Engineer: The target is a glutaredoxin domain-containing protein from Bacillaceae.

Target sequence: MIMNTKVVIYTAEGCSFCIKQKEWLDNHSIEYKEKKVEFEKNRQELLEKKVLGVPYTIIKIEDEPNEITVAGFKLNKLESLLLED

Starting minibinder: GIRRKMRRVYRELRRRGVSSREIERLIEELIDLMERVGVKDVEFREYEGFILLYIYADEDDEDADFVILLLDSIEYVERALREALRILEERERQ

Co-folded model of the target and the binder:
């Protein structure tokens, strides 16, 4: 059972690492929202965050005031943040 | 290899009007660093308004590979190339 968390992933079509991360999330039954950078509003969000790479993941844990961010395809970090207590 | 592919990235940026002497310098510096740290391969994919640059580091598939967005802006391409350099330099020091 995952924690009470919200996961957002920024992706691009044809990005194999984005596909692999989504498959990992699916395999662990972790719900997420996908924001494709082909849409200008999503690119603008990344630019405001000074982020220039995908996949880029934002994790919001209930009662945590600051969001947690993961730049790139980093399964070990995602596992630590989403699967471990 | 990597040199030829990265020079194709620069040529495409130039065709899009997103080039400068600094971008050319950063691309050459990135090529040298990628060869020094043993990056296995690079690829790029073209989209309207930006390019995805895939950088495949050598050892494992899990934490080594990353993708950089090269937007149609000289400032943002410079920042993205510097970020790629920073990531690879940090890994070299690890």

Analyst: All structures and binding changes here are computed predictions, not measurements.

Engineer: How do the binder replacements Ala57Phe, Asp65Asn, Ile74Glu and Glu83Leu affect the thermodynamic favourability of binding?

Analyst: It is predicted to go up, making this the parent sequence. Asp65 only rests against target Phe17, whereas Asn65 hydrogen-bonds to the backbones of target Gly14, Ser16 and Phe17. Phe57 and Leu83 add hydrophobic contacts with target Phe17 and Leu52 respectively, while position 74 stays off the interface. The trial cannot divide the credit.

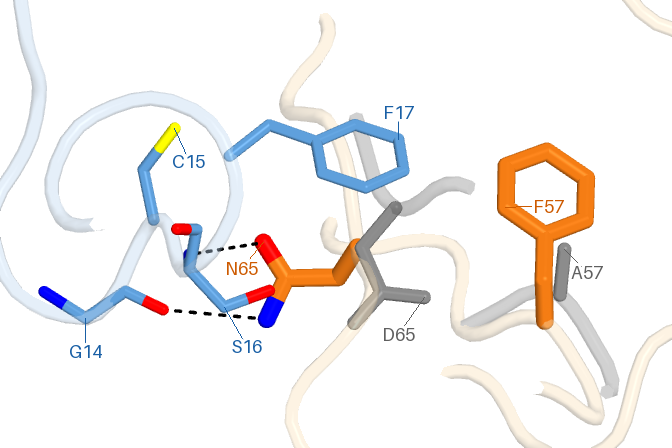
Asp65Asn and Ala57Phe near target Gly14 to Phe17, with the old binder overlaid on the new pose, old side chains gray, new ones orange and target residues blue. The close-ups each come from a single predicted structure, whose polar contacts are dashed; the text follows the consensus of the predictions, so the two can differ.

Engineer: True or false: Ala64Glu, Asn65Glu and Val67Met strengthen binding.

Analyst: False; predicted binding gets far weaker, and no reliable pose emerges. In the parent sequence, Ala64 touches target Phe17, Asn65 supplies hydrogen bonds, and Val67 fits against target Ala12, Cys15 and Val54. Longer side chains may not fit there.

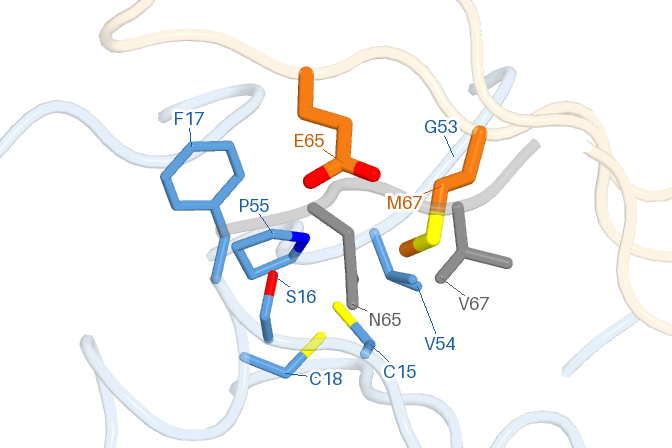
Val67Met and Asn65Glu near target Cys15, Ser16, Phe17 and Val54.

Engineer: Is Leu52Tyr with Ala64Val and Tyr76Trp an upgrade?

Analyst: No, a large predicted downgrade. The original residues touch target Val37, Phe17 and Leu47 respectively. Each replacement adds bulk, so crowding is plausible, but the variant's placement is too uncertain to tell.

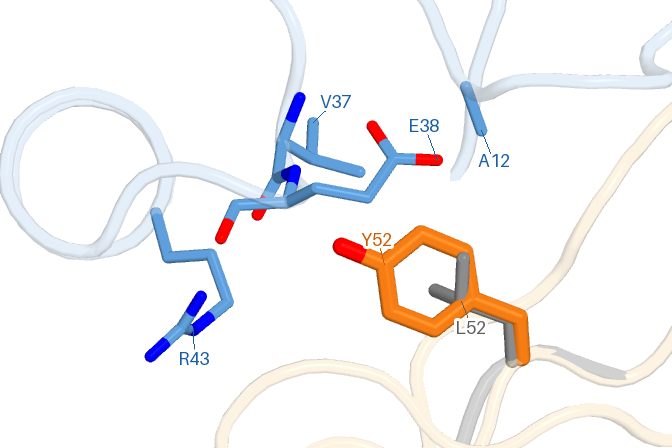
Leu52Tyr, overlaid on the earlier pose, near target Ala12, Val37, Glu38 and Arg43.

Engineer: Before I put Asn65Leu on the order sheet, does it hurt binding?

Analyst: Yes, predicted binding suffers badly, with no dependable pose. Leucine is about the size of asparagine but lacks the amide that bonds to the backbone of target Gly14 and Ser16. That suggests this spot needs polar groups.

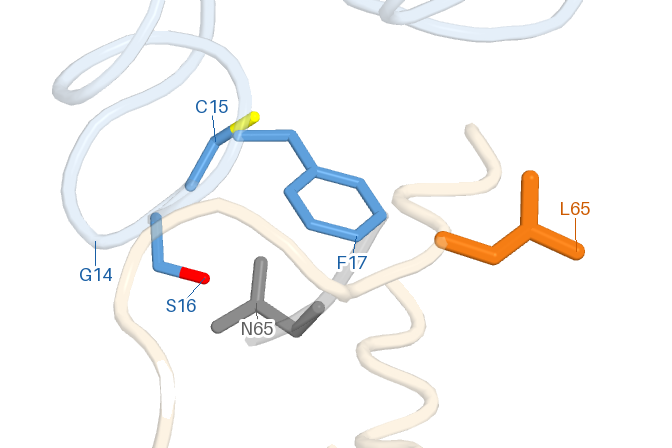
Asn65Leu, overlaid on the earlier pose, near target Gly14 to Phe17.

Engineer: I'm worried Asn65Glu alone might wreck binding. Should I be?

Analyst: Yes, binding is predicted to worsen greatly. Glu65 still hydrogen-bonds to target Ser16 but loses the bonds to Gly14 and Phe17. Polarity alone seems insufficient: glutamate is longer, and its charged side chain cannot donate a hydrogen bond as an amide can.

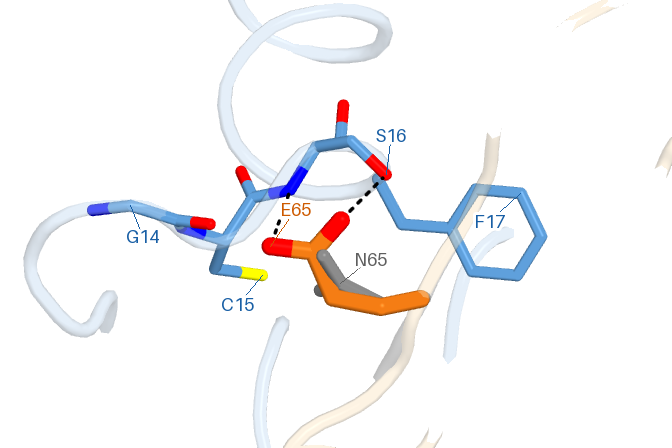
Asn65Glu beside target Gly14, Cys15, Ser16 and Phe17.

Engineer: Is the Tyr76Asp variant expected to keep, gain or lose binding?

Analyst: It is expected to gain, and Asp76 joins the parent sequence. Both side chains, on the binder's third helix, touch target Leu47, and binder Arg79 now settles against target Lys50. A short acidic residue nearby may ease the repulsion between those two positive charges.

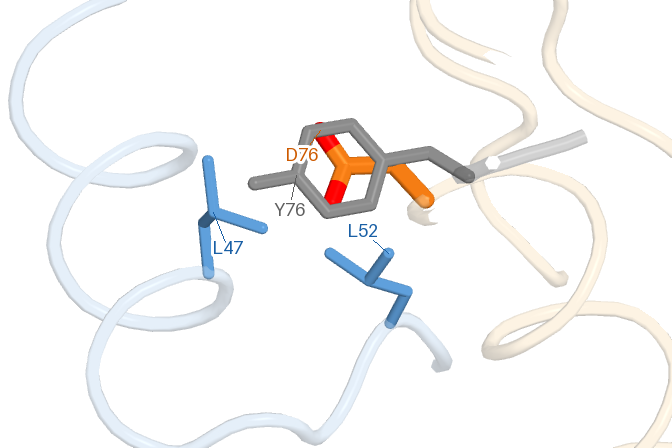
Tyr76Asp near target Leu47 and Leu52.

Engineer: What do Ile27Val and Asp63Met do to the favourability of binding?

Analyst: It goes up in the prediction, and both are kept. Position 27 has no steady target contact, and Met63 only grazes target Ser16, where Asp63 has a backbone hydrogen bond. Binder Glu59 takes over from Phe57 against target Phe17. These contacts do not explain the gain.

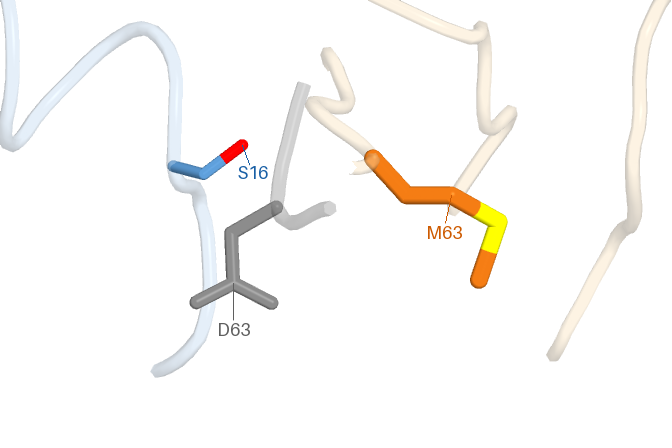
Asp63Met beside target Ser16.

Engineer: True or false: Tyr47Phe, Ala64Lys and Glu90Lys strengthen binding.

Analyst: False; modelled binding gets much weaker. Binder positions 47 and 64 still touch target Glu38 and Phe17, but reversing the charge at 90 removes a salt bridge to target Lys74. That may contribute, though this trial does not isolate it.

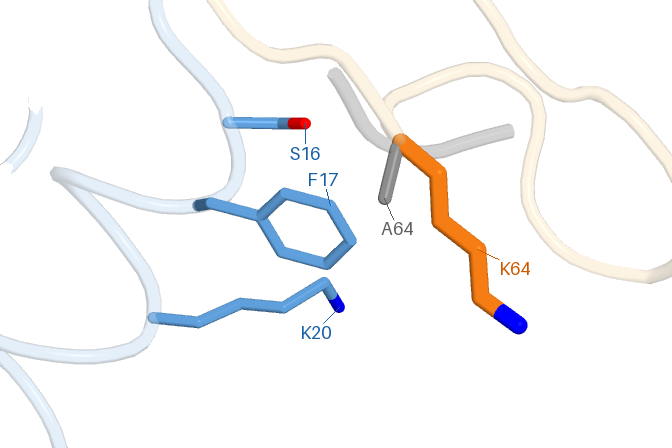
Ala64Lys near target Ser16, Phe17 and Lys20.

Engineer: Is combining Phe57Asp, Glu59Asp and Arg79His an upgrade?

Analyst: No, a steep computed downgrade. His79 gains a hydrogen bond to the backbone of target Lys50, but neither aspartate on the second strand reaches target Phe17. Binder Asn65 also loses its bond to target Gly14, and binder Glu62 its salt bridge to target Lys20. The losses apparently outweigh the gain.

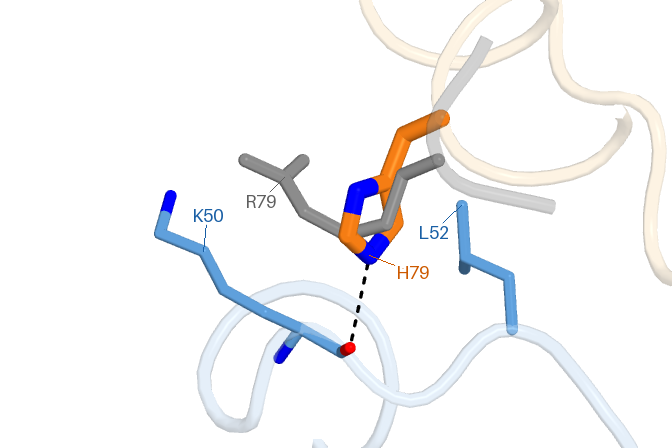
Arg79His beside target Lys50 and Leu52.

Engineer: Before I order Tyr47Ile, Ala64Leu and Arg79Gly, do they hurt binding?

Analyst: Yes, predicted binding suffers heavily. Ile47 and Leu64 retain contact with target Glu38 and Phe17, but Gly79 gives up the packing against target Lys50. Glycine may also loosen the third helix, though any of the three could be responsible.

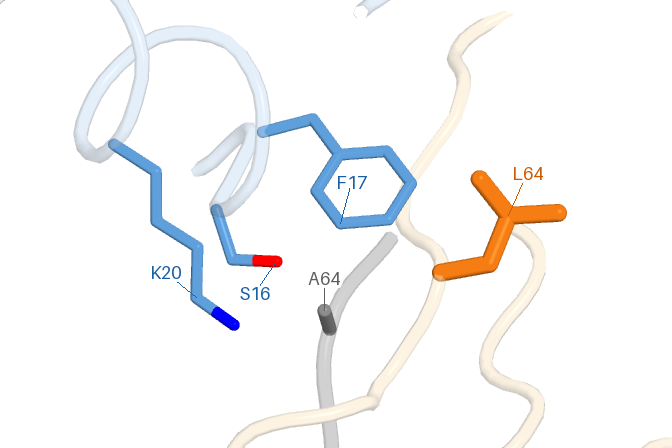
Ala64Leu near target Ser16, Phe17 and Lys20.

Engineer: Should I worry about Asn65Phe with Ala80His?

Analyst: Yes, binding is predicted to worsen sharply, with no trustworthy pose. Phenylalanine cannot reproduce the side-chain hydrogen bonds of Asn65, and histidine may crowd the spot where small Ala80 meets target Leu52.

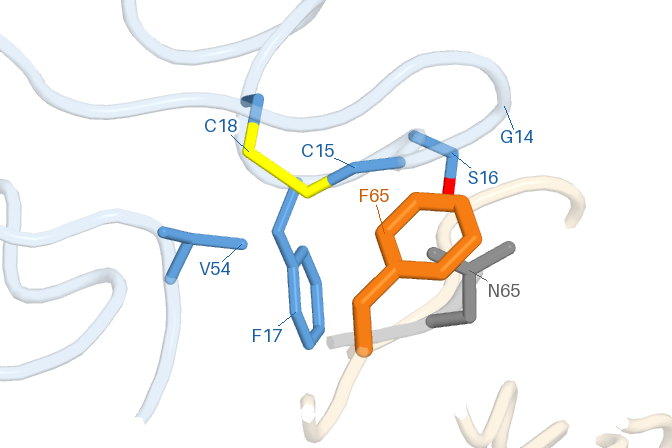
Asn65Phe, overlaid on the earlier pose, near target Gly14 to Cys18 and Val54.

Engineer: Would Phe50Trp, Ile68Val, Leu71Met and Arg79Lys together keep, gain or lose binding?

Analyst: They are expected to lose binding. Trp50 extends from target Arg43 to Val37 and Glu38, but Met71 trades target Leu52 for Arg43. Lys79 stays near the like charge of target Lys50 without packing against it, and position 68 remains marginal. Broader contact at one position does not ensure a better design.

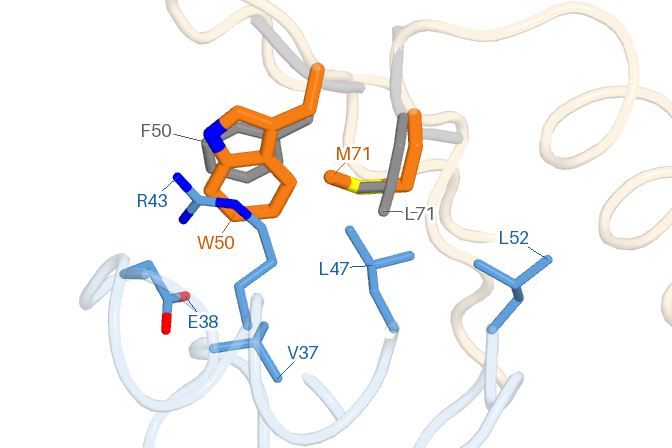
Phe50Trp and Leu71Met near target Val37, Glu38, Arg43, Leu47 and Leu52.

Engineer: How does the favourability of binding respond to Phe66Met and Glu90Tyr?

Analyst: It is predicted to go far down. Met66 merely brushes target Phe17, where Phe66 packs against it, and Tyr90 touches target Lys74 without the salt bridge. Binder Asn65 also loses its bond to target Gly14. Any of these losses could matter.

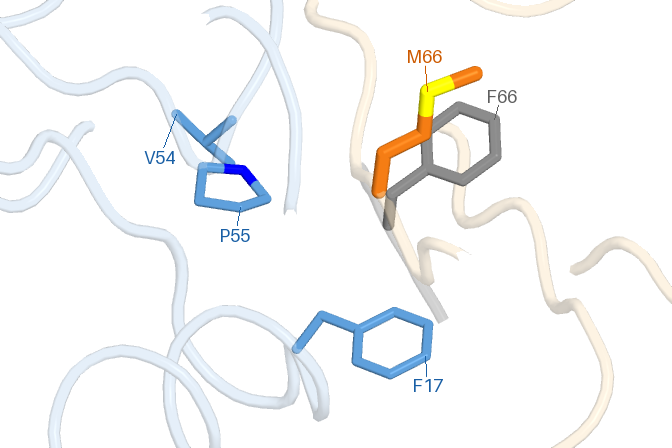
Phe66Met near target Phe17, Val54 and Pro55.

Engineer: True or false: Phe50Ile, Leu69Phe, Asp76His and Leu83Phe strengthen binding.

Analyst: False; computed binding is far weaker. Ile50 and His76 still touch target Arg43 and Leu47, and Phe69 keeps its backbone bond to target Leu52. Phe83, however, leaves that leucine for target Gly53 and Ala71. Added bulk or the lost negative charge may be the cost.

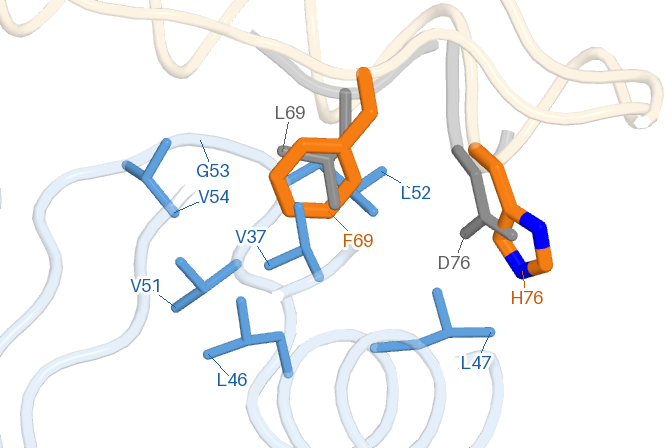
Leu69Phe and Asp76His near target Val37, Leu46, Leu47, Leu52 and Gly53.

Engineer: Is Ala64Glu with Val67Met and Leu83Glu an upgrade?

Analyst: No, a major predicted downgrade, and the pose shifts. Glu64 finds a salt bridge to target Lys74, but Met67 lacks the backbone bond that Val67 makes with target Val54. Glu83 scarcely reaches target Leu52, whose nonpolar side chain probably prefers an uncharged partner.

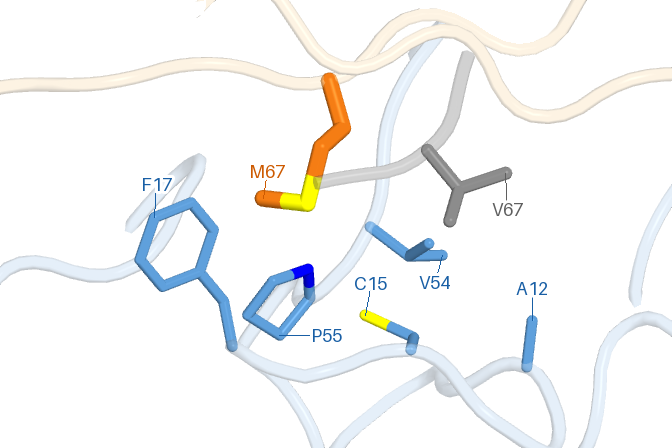
Val67Met near target Ala12, Cys15, Phe17 and Val54.

Engineer: Before Val9Leu, Ser19Ala and Leu52Ala go on the order sheet, do they hurt binding?

Analyst: No, they are predicted to help, and all enter the parent sequence. Positions 9 and 19 make no steady target contact. Shrinking binder Leu52 removes its contact with target Val37, while binder Tyr47 gains target Val37 and Arg43, and the backbone of binder Glu48 bonds to that arginine. Alanine may make room for its neighbours, though the other replacements could contribute.

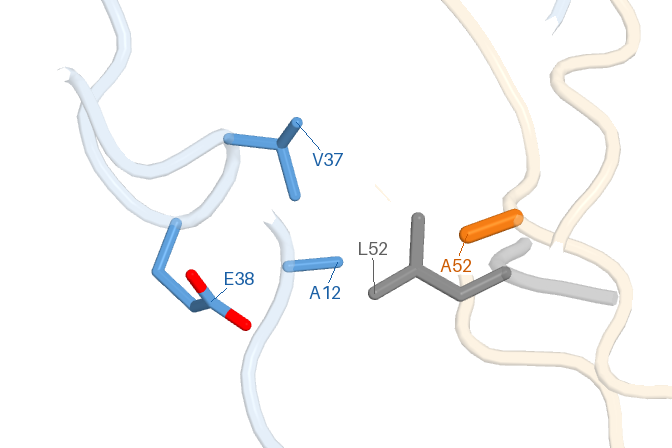
Leu52Ala near target Ala12, Val37 and Glu38.

Engineer: I'm worried Tyr54Asn, Asn65His and Arg79His might wreck binding. Should I be?

Analyst: Yes, predicted binding is far worse, and the binder has no convincing placement. In the parent sequence, Tyr54 bonds to the target backbone at Glu13, Asn65 does so at Gly14 and Ser16, and Arg79 touches target Leu52. Disturbing both hydrogen-bonding residues is a plausible cause.

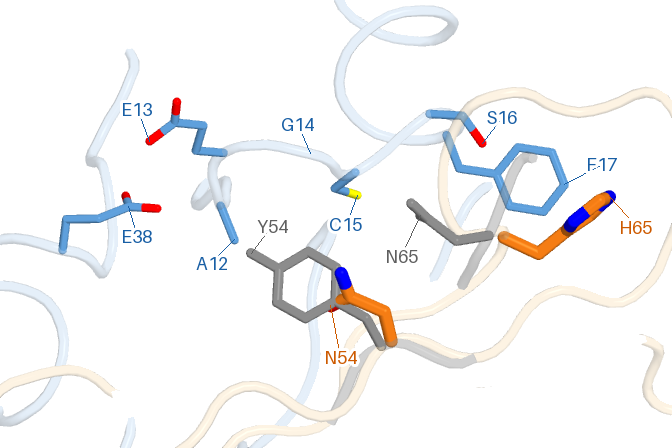
Asn65His and Tyr54Asn near target Glu13, Gly14, Ser16 and Phe17.

Engineer: Is Ile68Val with Asp76Glu expected to keep, gain or lose binding?

Analyst: It is expected to lose a great deal. In the parent sequence Asp76 now forms a salt bridge with target Lys50, which Glu76 merely touches, so the extra carbon may misplace the charge. Position 68 only skims target Leu52 and Gly53 either way, but an effect on the binder's fold remains possible.

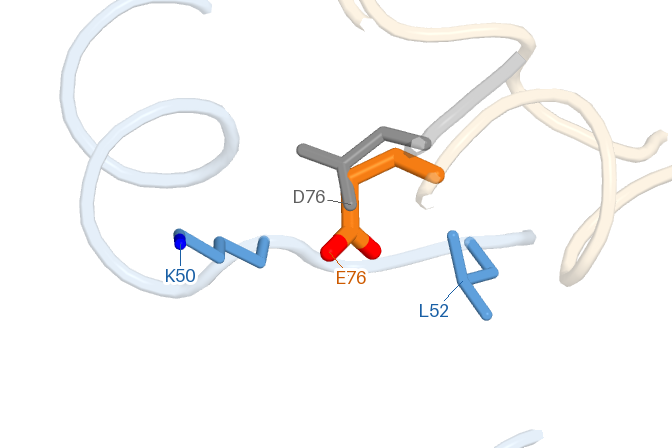
Asp76Glu beside target Lys50 and Leu52.

Engineer: Which design is best overall?

Analyst: The one carrying Val9Leu, Ser19Ala, Ile27Val, Leu52Ala, Ala57Phe, Asp63Met, Asp65Asn, Ile74Glu, Tyr76Asp and Glu83Leu. It is predicted to bind far better than the start, with a confidently modelled interface.

Its sequence: GIRRKMRRLYRELRRRGVASREIERLVEELIDLMERVGVKDVEFREYEGFIALYIYFDEDDEMANFVILLLDSEEDVERALRLALRILEERERQ

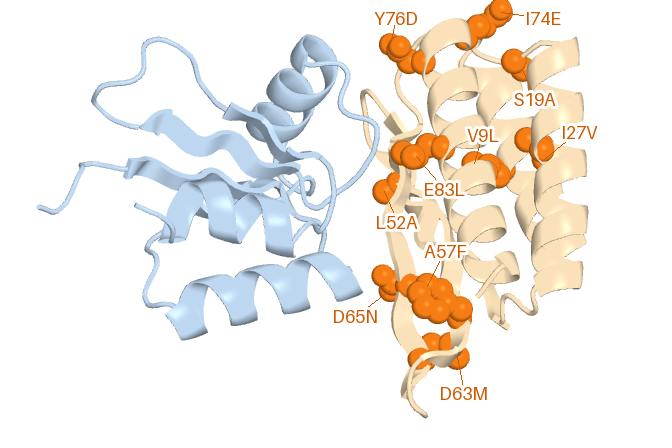
The whole final complex, with the target pale blue, the binder pale orange and side chains that differ from the start as orange spheres.

Engineer: What does this target want from a binder?

Analyst: The predictions favour a third strand whose Val67 and Leu69 pair with the backbone of target Val54 and Leu52, plus a short amide, Asn65, bonding to target Gly14 and Ser16. Binder Tyr54 adds a bond to the backbone of target Glu13.

Around these, they favour aromatic rings at binder positions 57 and 66 against target Phe17, and at 47 and 50 against target Val37 and Arg43, perhaps helped by a small residue at binder position 52. Nonpolar binder Leu71, Ala80 and Leu83 surround target Leu52, and a short acid at 76 meets target Lys50.

The clearest thing to avoid is replacing Asn65, where leucine and glutamate each fare far worse alone. Larger residues at binder positions 64, 67 and 69, and the loss of Phe66, Arg79 or Glu90, also look unfavourable, but that evidence comes only from combined replacements.